The target is glutaredoxin from Thermodesulfobacteriota.

Target sequence: MALEIRIYTLSTCSHCKAAKEFLNECGASYDCIELDLLAGEERVDRLNEVIRYNPSISFPTILVGDEVIVGFQEQRLREVLEL

Starting minibinder sequence: SEFAIRAMREVKRLYRRAFTDAEARRQFRRVLEEMRRYLRENGGSYQFLVTAIESLLAEIEAAQ

Computed backbone of the complex, before any changes:
């Protein structure tokens, strides 16, 4: 069973770009939610999701299974993804 | 922070109602003002939240 990966990003965030590039290089399959491209109630819902996992509300916020990784922490991602 | 969690929960509760209910609209504006004050006093990452709430209020106001 593959780990589920979700990343919450902003389109203008360089660390978010770096995180996505890293996941792509790893061949990982992930769900990307780019908050500043959302509008209305959907943006509010996704923000409420982020706040529950990362109360500091910083980007990227990366979910790997049950693990929450705040910011682009390459070493931490390698460990959790078993790379 | 617990403040941001409660504030965003209130935004969600009020958003659809604020289009047609003047009291809900007033409460929505109050949540925005409280978030702005919180940002001034604490700084940091909450600017994106303020911007998101401002965008929603603009939609509500445009519908009036």
């Amino acid at each position: 069973m593959a780990l589920e990966i979700r990343i919450y990003t902003l389109s203008t965030c360089s660390h978010c770009k770096a995180a996505k590039e890293f996941l792509n290089e790893c061949g990982a399959s992930y769900d990307c939610i780019e908050l500043d491209l959302l509008a209305g109630e959907e943006r509010v819902d996704r923000l409420n999701e982020v706040i529950r996992y990362n109360p500091s509300i910083s980007f990227p916020t990366i979910l790997v299974g049950d693990e929450v990784i705040v910011g682009f922490q390459e070493q931490r991602l390698r460990e959790v993804l078993e790379l | 922070s617990e403040f941001a969690i409660r504030a965003m929960r209130e935004v969600k509760r009020l958003y659809r109602r604020a289009f047609t209910d003047a009291e809900a609209r007033r409460q929505f504006r109050r949540v925005l003002e409280e978030m702005r004050r919180y940002l001034r006093e604490n700084g940091g990452s909450y600017q994106f939240l303020v911007t998101a709430i401002e965008s929603l209020l603009a939609e509500i106001e445009a519908a009036q």

All structures and binding changes here are computed predictions, not measurements.

Problem: Is Met8→Phe + Leu49→Gln + Leu56→Ser predicted to leave the binder binding better or worse than the starting design?

Solution: Worse. Originally, binder Met8 rests against target Leu47 and Ile51, Leu49 against target Ile51 and Ile57, and Leu56 against target Gly40 and Val44. The variant cannot be placed reliably; making both leucines polar may weaken this largely hydrophobic contact.

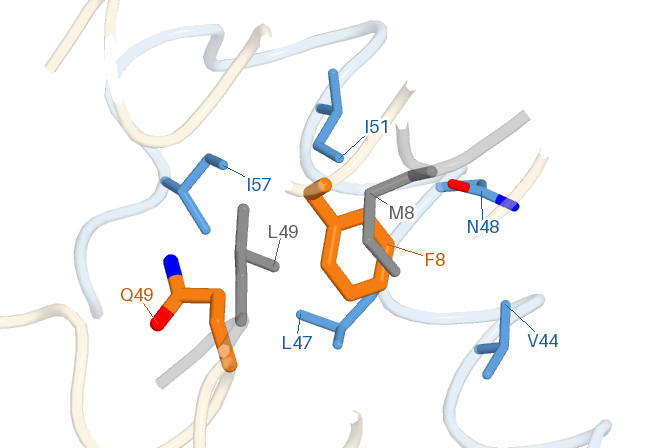
Met8→Phe and Leu49→Gln appear near target Leu47, Ile51 and Ile57, with old side chains gray, new ones orange and target residues blue. Here and below, any dashes link polar atoms that lie close in one sampled model; the text goes by what most predictions agree on, which may be fewer bonds.

Problem: In the model, does Ala4→Tyr + Arg16→Gly + Leu49→Trp tighten or loosen the complex?

Solution: It loosens it, leaving the binder's position uncertain. Glycine cannot keep Arg16's salt bridge to target Glu41 and may destabilize the first helix, while tryptophan may crowd target Ile51 and Ile57.

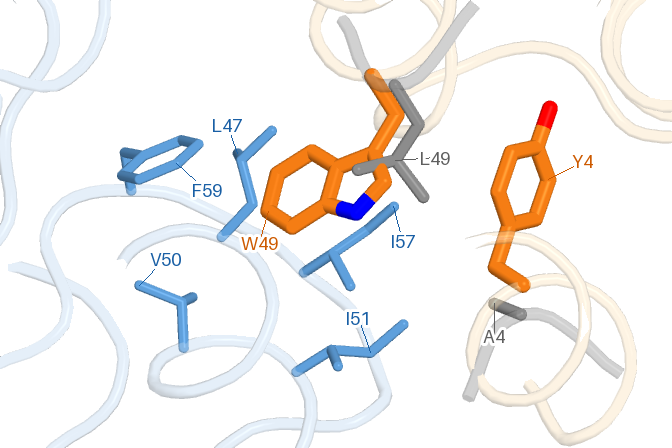
Leu49→Trp and Ala4→Tyr are shown with target Leu47, Ile51 and Ile57.

Problem: Does Met8→Phe alone improve predicted binding?

Solution: No, it is a regression. No dependable pose emerges, but in these surroundings a rigid ring may fit target Leu47 and Ile51 less easily than flexible methionine.

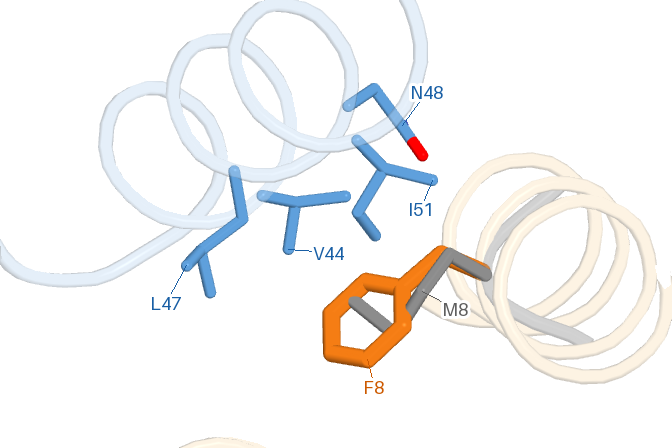
Met8→Phe appears with target Val44, Leu47, Asn48 and Ile51.

Problem: After Ser45→Thr, is the binder expected to bind more or less avidly?

Solution: Apparently neither. Both residues, in the loop before the binder's third helix, only graze target Ser56 and Ile57, so the added methyl group seems to have little to do.

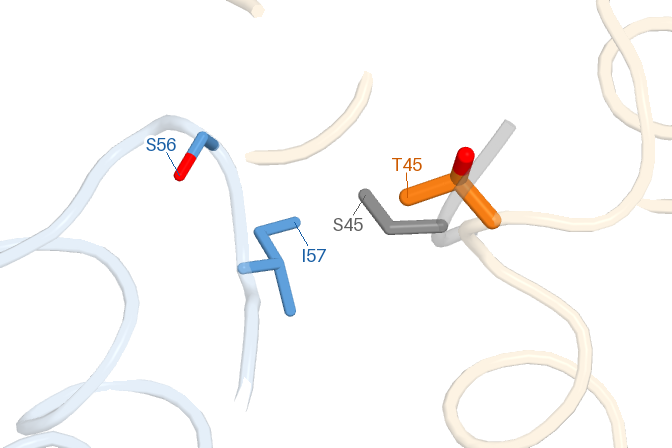
Ser45→Thr appears beside target Ser56 and Ile57.

Problem: With Ser1→His + Met8→Glu + Leu56→Ile, would the modelled binder hold on more firmly?

Solution: No, far less firmly, and without a trustworthy pose. Binder Ser1 bonds to target Pro55 through its backbone, which histidine also has. A likelier cost is glutamate's charge against hydrophobic target Leu47 and Ile51.

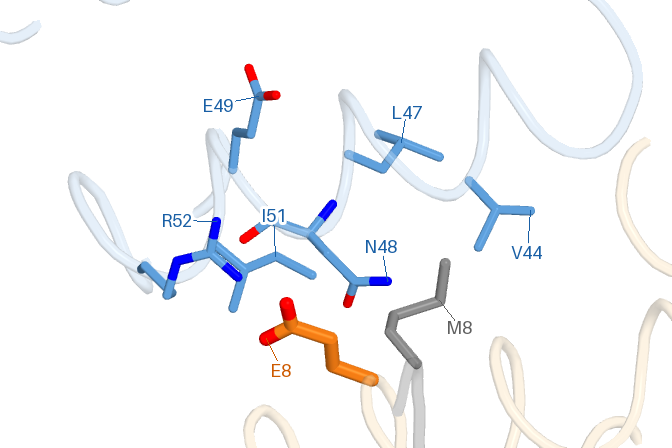
Met8→Glu is laid onto the earlier design's pose, near target Leu47, Asn48 and Ile51.

Problem: Does Met8→Asp + Ala52→Ile + Glu59→Asp make predicted binding better or worse?

Solution: Far worse. Binder Ala52 only brushes target Arg43 and Leu47, as Glu59 does target Gly40. The new arrangement is unresolved, but suspicion again falls on a charge replacing Met8's hydrophobic contact.

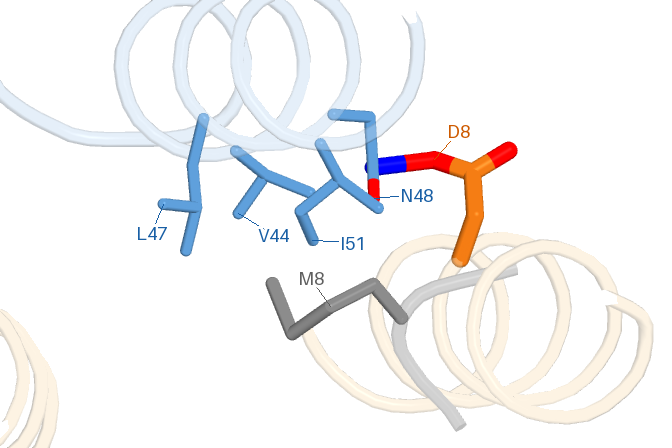
Met8→Asp is drawn with target Val44, Leu47, Asn48 and Ile51.

Problem: Does Ser1→Ala + Met8→Lys + Leu49→Ile tighten or loosen the modelled complex?

Solution: It loosens it greatly, with no reliable placement. Charges of both signs at binder position 8 now accompany large losses, suggesting that target Leu47 and Ile51 need a nonpolar partner, although no round tests a charge there alone.

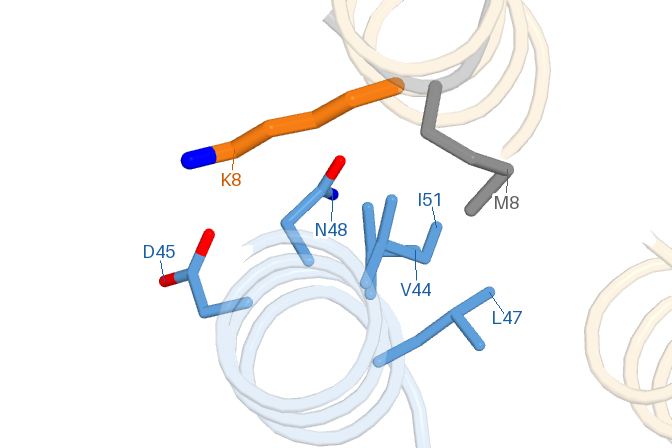
Met8→Lys appears near target Asp45, Leu47 and Ile51.

Problem: Is Ser1→Met + Lys12→His an improvement in computed binding?

Solution: No, a regression. Binder Lys12 lies against target Val44 and forms salt bridges with target Glu41 and Asp45. Histidine, shorter and mostly neutral, probably cannot replace these, though its contacts are uncertain.

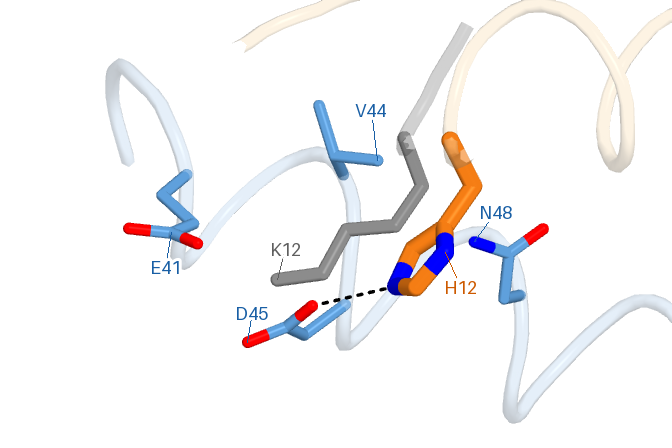
Lys12→His is shown with target Glu41, Val44 and Asp45.

Problem: After Ala4→Tyr alone, does the modelled binder bind more or less avidly?

Solution: Neither, it seems. Alanine skims target Ile51 and Ile57; tyrosine skims only the former, with which binder Met8 loses contact. The ring adds no solid packing, and the starting design remains the running best.

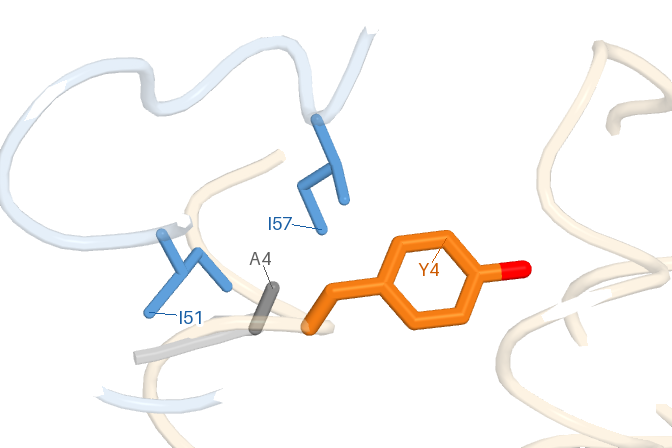
Ala4→Tyr appears beside target Ile51 and Ile57.

Problem: Would Arg16→Tyr + Leu56→Gln give a firmer predicted hold?

Solution: No, a far weaker one. Tyrosine gives up the salt bridge to target Glu41, and glutamine puts an amide where leucine meets target Gly40 and Val44. Either could matter, and there is no credible pose to consult.

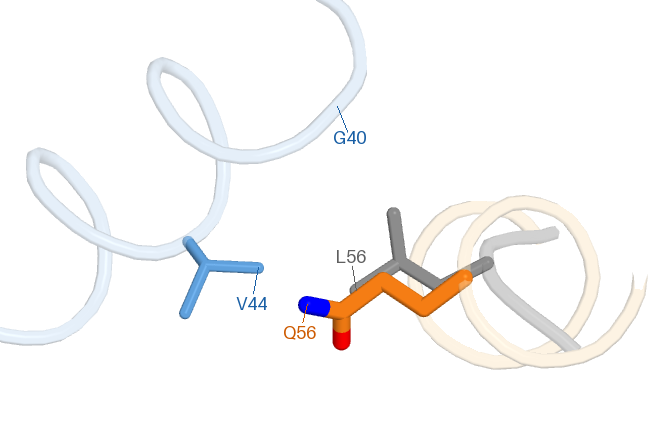
Leu56→Gln is drawn with target Gly40 and Val44.

Problem: Does Arg9→Gln leave predicted binding better or worse?

Solution: Better, and this becomes the running best. On the binder's first helix, Arg9 hardly reaches target Asn48, whereas Gln9 makes a backbone hydrogen bond to it. Binder Tyr46 also gains a hydrogen bond to target Pro55's backbone, while Met8 loses target Ile51. The benefit may come from a small shift in seating.

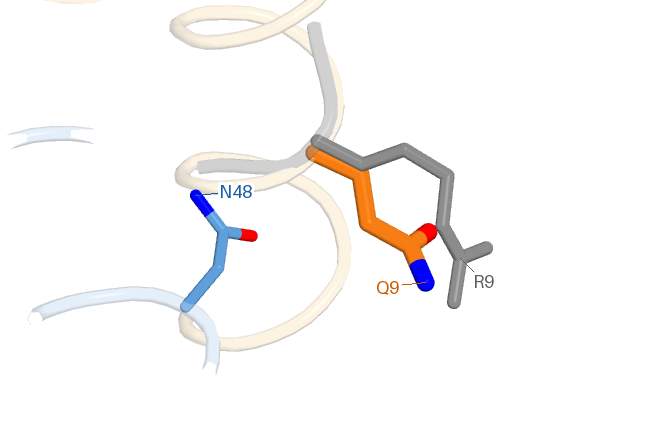
Arg9→Gln appears beside target Asn48.

Problem: In the model, does Ser55→Lys tighten or loosen the complex?

Solution: It tightens it, and the substitution is kept. On the third helix, serine scarcely meets target Arg43, while lysine lies against it. Binder Ala52 gains contact with target Leu47 and Leu56 with target Arg43, though Phe48 loses target Asp36. The added packing apparently outweighs bringing two positive charges together.

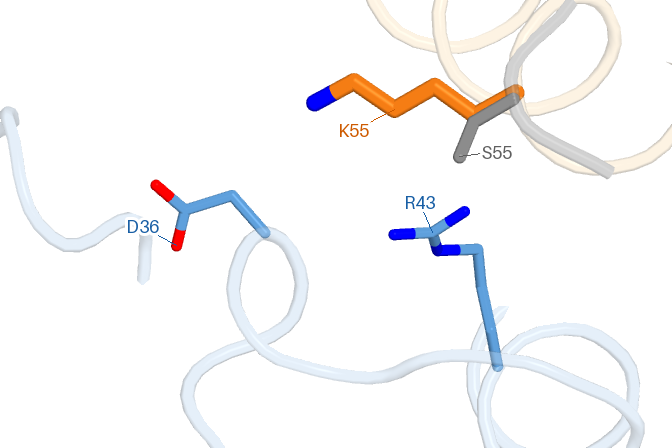
Ser55→Lys is shown with target Asp36 and Arg43.

Problem: Does Arg6→Glu + Met8→Phe improve predicted binding?

Solution: No, it is a large regression. Binder position 6 has no lasting target contact either way. Phe8 spreads across target Val44, Leu47, Asn48 and Ile51, but lacks Met8's backbone hydrogen bond to that asparagine. Binder Ser45 loses target Ser56 and Ile57, and Ala52 loses target Leu47. More packing at one site may disturb others.

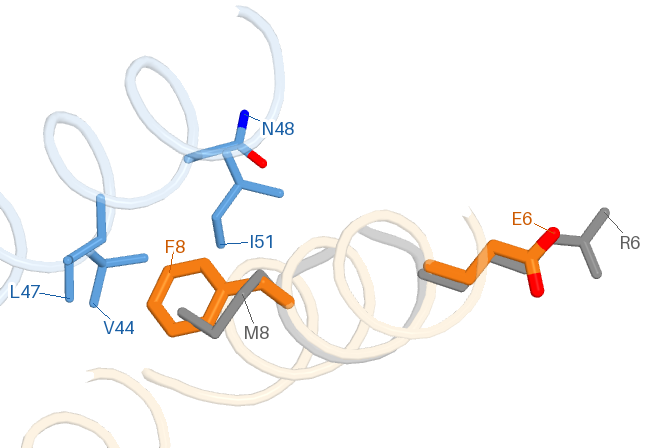
Met8→Phe and Arg6→Glu are shown with target Val44, Leu47, Asn48 and Ile51.

Problem: After Met8→Phe + Ala22→Pro + Leu56→Ser, is binding expected to be more or less avid?

Solution: More avid, it seems, and all three carry forward. Phe8 now preserves methionine's contact with target Leu47 and backbone bond to target Asn48. Ser56 trades leucine's packing for a hydrogen bond to target Arg43. Binder Lys55 bonds to target Asp36's backbone, its charge no longer close to that arginine. Pro22, in the second helix, makes no steady contact. The smaller serine may let the binder accommodate the ring, but no substitution can claim the gain alone.

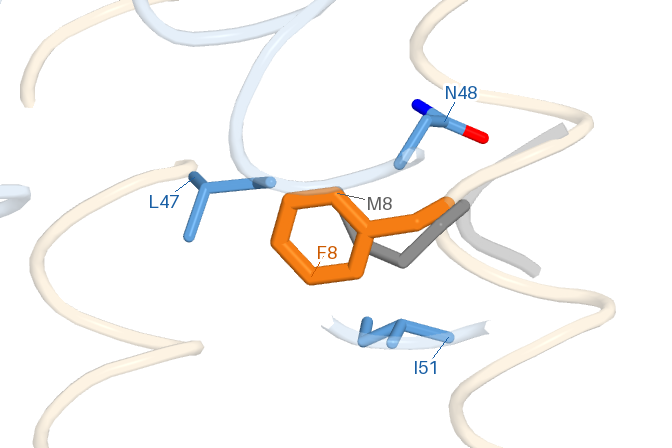
Met8→Phe appears with target Leu47, Asn48 and Ile51.

Problem: With Tyr15→Arg, would the modelled binder hold on more firmly?

Solution: No, far less firmly, and its placement becomes uncertain. Binder Tyr15 covers target Gly40, Glu41 and Val44. Arginine might seem a good partner for the glutamate, but a broad ring probably suits the flat helix surface at the glycine better.

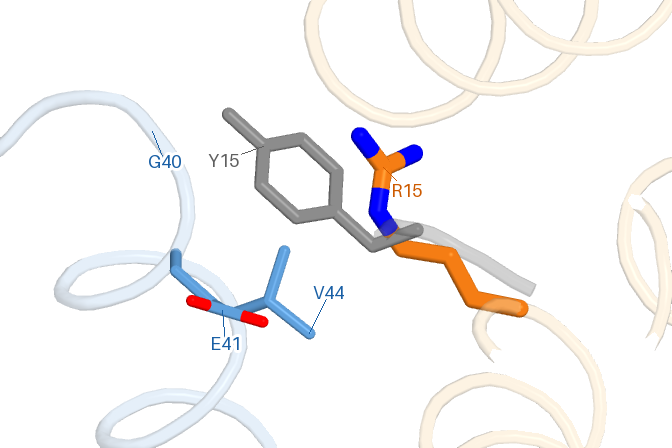
Tyr15→Arg is drawn with target Gly40, Glu41 and Val44.

Problem: Does Arg17→Leu make computed binding better or worse?

Solution: Neither; it looks about equal, so Arg17 stays. Neither side chain at this first-helix position consistently reaches the target, which probably explains the indifference.

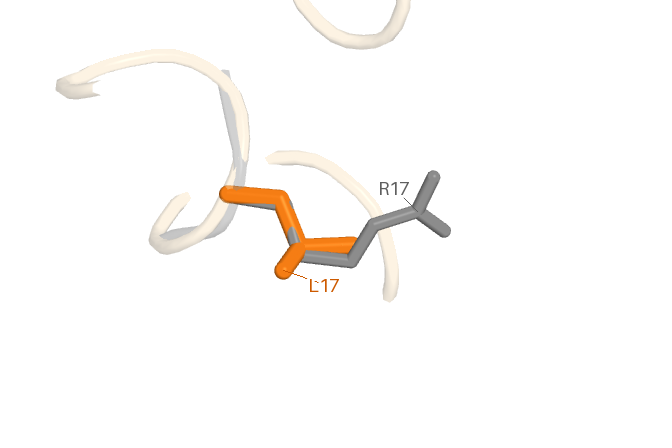
Arg17→Leu is shown with no target residue near enough to draw.

Problem: Does Ala4→Ile + Leu49→Pro tighten or loosen the predicted complex?

Solution: It tightens it, and both join the running best. Ile4 gives up alanine's contact with target Ile51, while Pro49 keeps leucine's with target Ile57. Binder Gln9 and Tyr46 regain hydrogen bonds to target Asn48 and Pro55, and Ala52 meets target Arg43; binder Ser1, Val11 and Lys55 lose contacts. Proline is often tolerated near a helix's start and may steady the third helix, but these mixed changes do not clearly explain the gain.

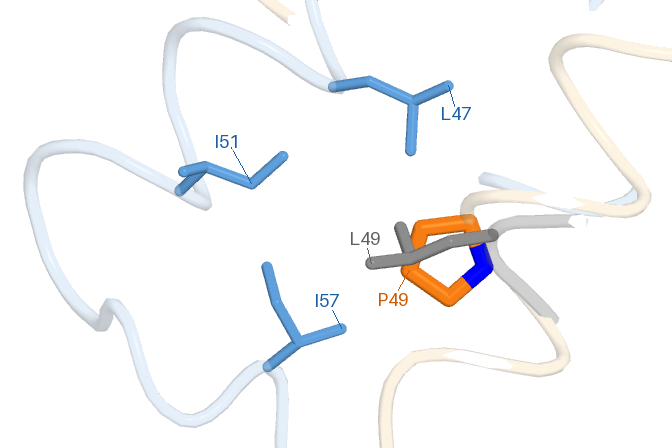
Leu49→Pro appears near target Leu47, Ile51 and Ile57.

Problem: Is Ala7→Phe an improvement in modelled binding?

Solution: No, it is neither better nor worse, and Ala7 stays. Neither residue steadily touches the target. Gains elsewhere, including binder Ile4 and Phe8 against target Ile57, may offset losses such as Tyr46's bond to target Pro55.

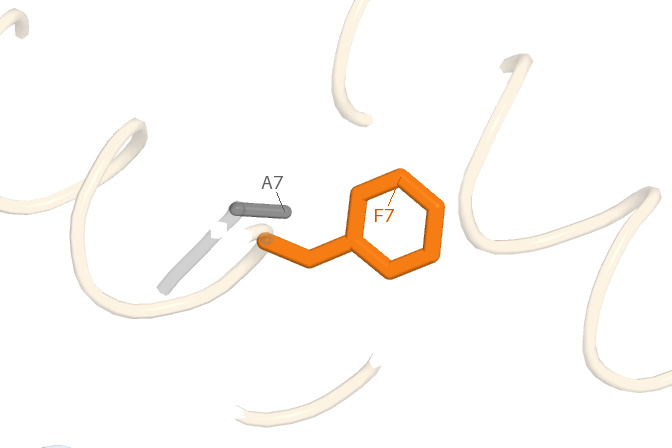
Ala7→Phe appears with no target residue close enough to show.

Problem: Would Tyr46→Phe give a firmer predicted hold?

Solution: No, about as firm as before, so Tyr46 stays. Removing the hydroxyl removes the hydrogen bond to target Pro55's backbone, but the ring still meets target Ile57 and adds target Ser56. Packing seems able to compensate.

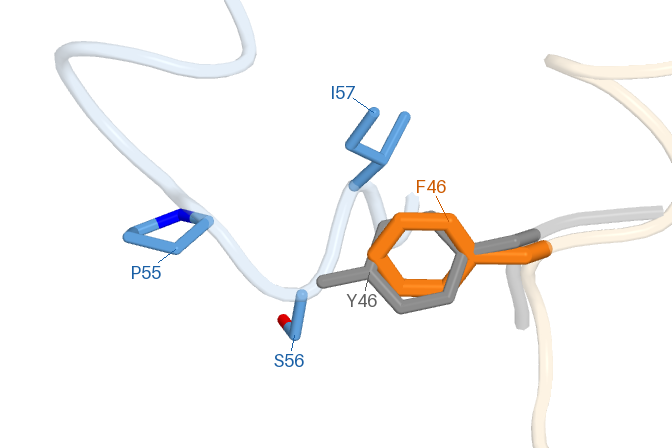
Tyr46→Phe is drawn with target Pro55, Ser56 and Ile57.

The overall best design carries Ala4→Ile + Met8→Phe + Arg9→Gln + Ala22→Pro + Leu49→Pro + Ser55→Lys + Leu56→Ser. It has a confidently modelled interface and is predicted to bind far better than the start.

Final sequence: SEFIIRAFQEVKRLYRRAFTDPEARRQFRRVLEEMRRYLRENGGSYQFPVTAIEKSLAEIEAAQ

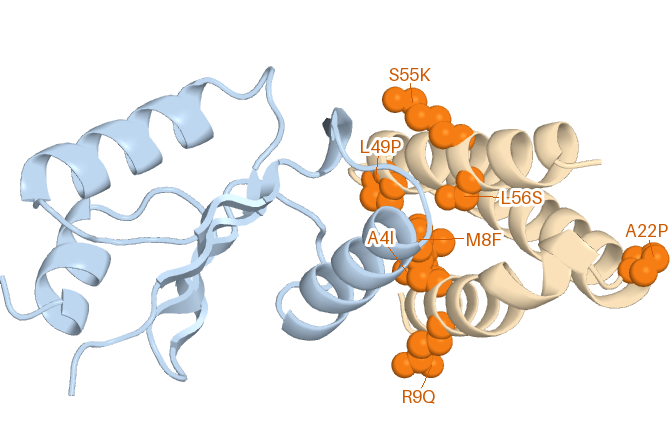
The whole final complex shows the target in pale blue, the binder in pale orange and side chains that differ from the start as orange spheres.

The predictions favor a binder whose first and third helices present a nonpolar center with polar edges. In the center, binder Ile5, Phe8, Pro49 and Ile53 cover target Leu47, Ile51 and Ile57, with either tyrosine or phenylalanine at binder position 46. Binder Phe48, never varied, covers target Leu10, Leu35, Asp36 and Phe59.

Along the first helix, they favor Gln9 by target Asn48, Tyr15's ring over target Gly40 and Val44, and positive Lys12 and Arg16 facing target Asp45 and Glu41. Along the third, they favor surrounding target Arg43 with the binder's long Lys55, hydrogen-bonding Ser56 and acidic Glu59.

They argue against a charge at binder position 8, arginine at 15, and losing the positive charges at 12 and 16, although only the change at 15 is tested alone. Phenylalanine at 8 depends on its company: it is unfavorable alone in the starting design and is favored only when it arrives with Pro22 and Ser56.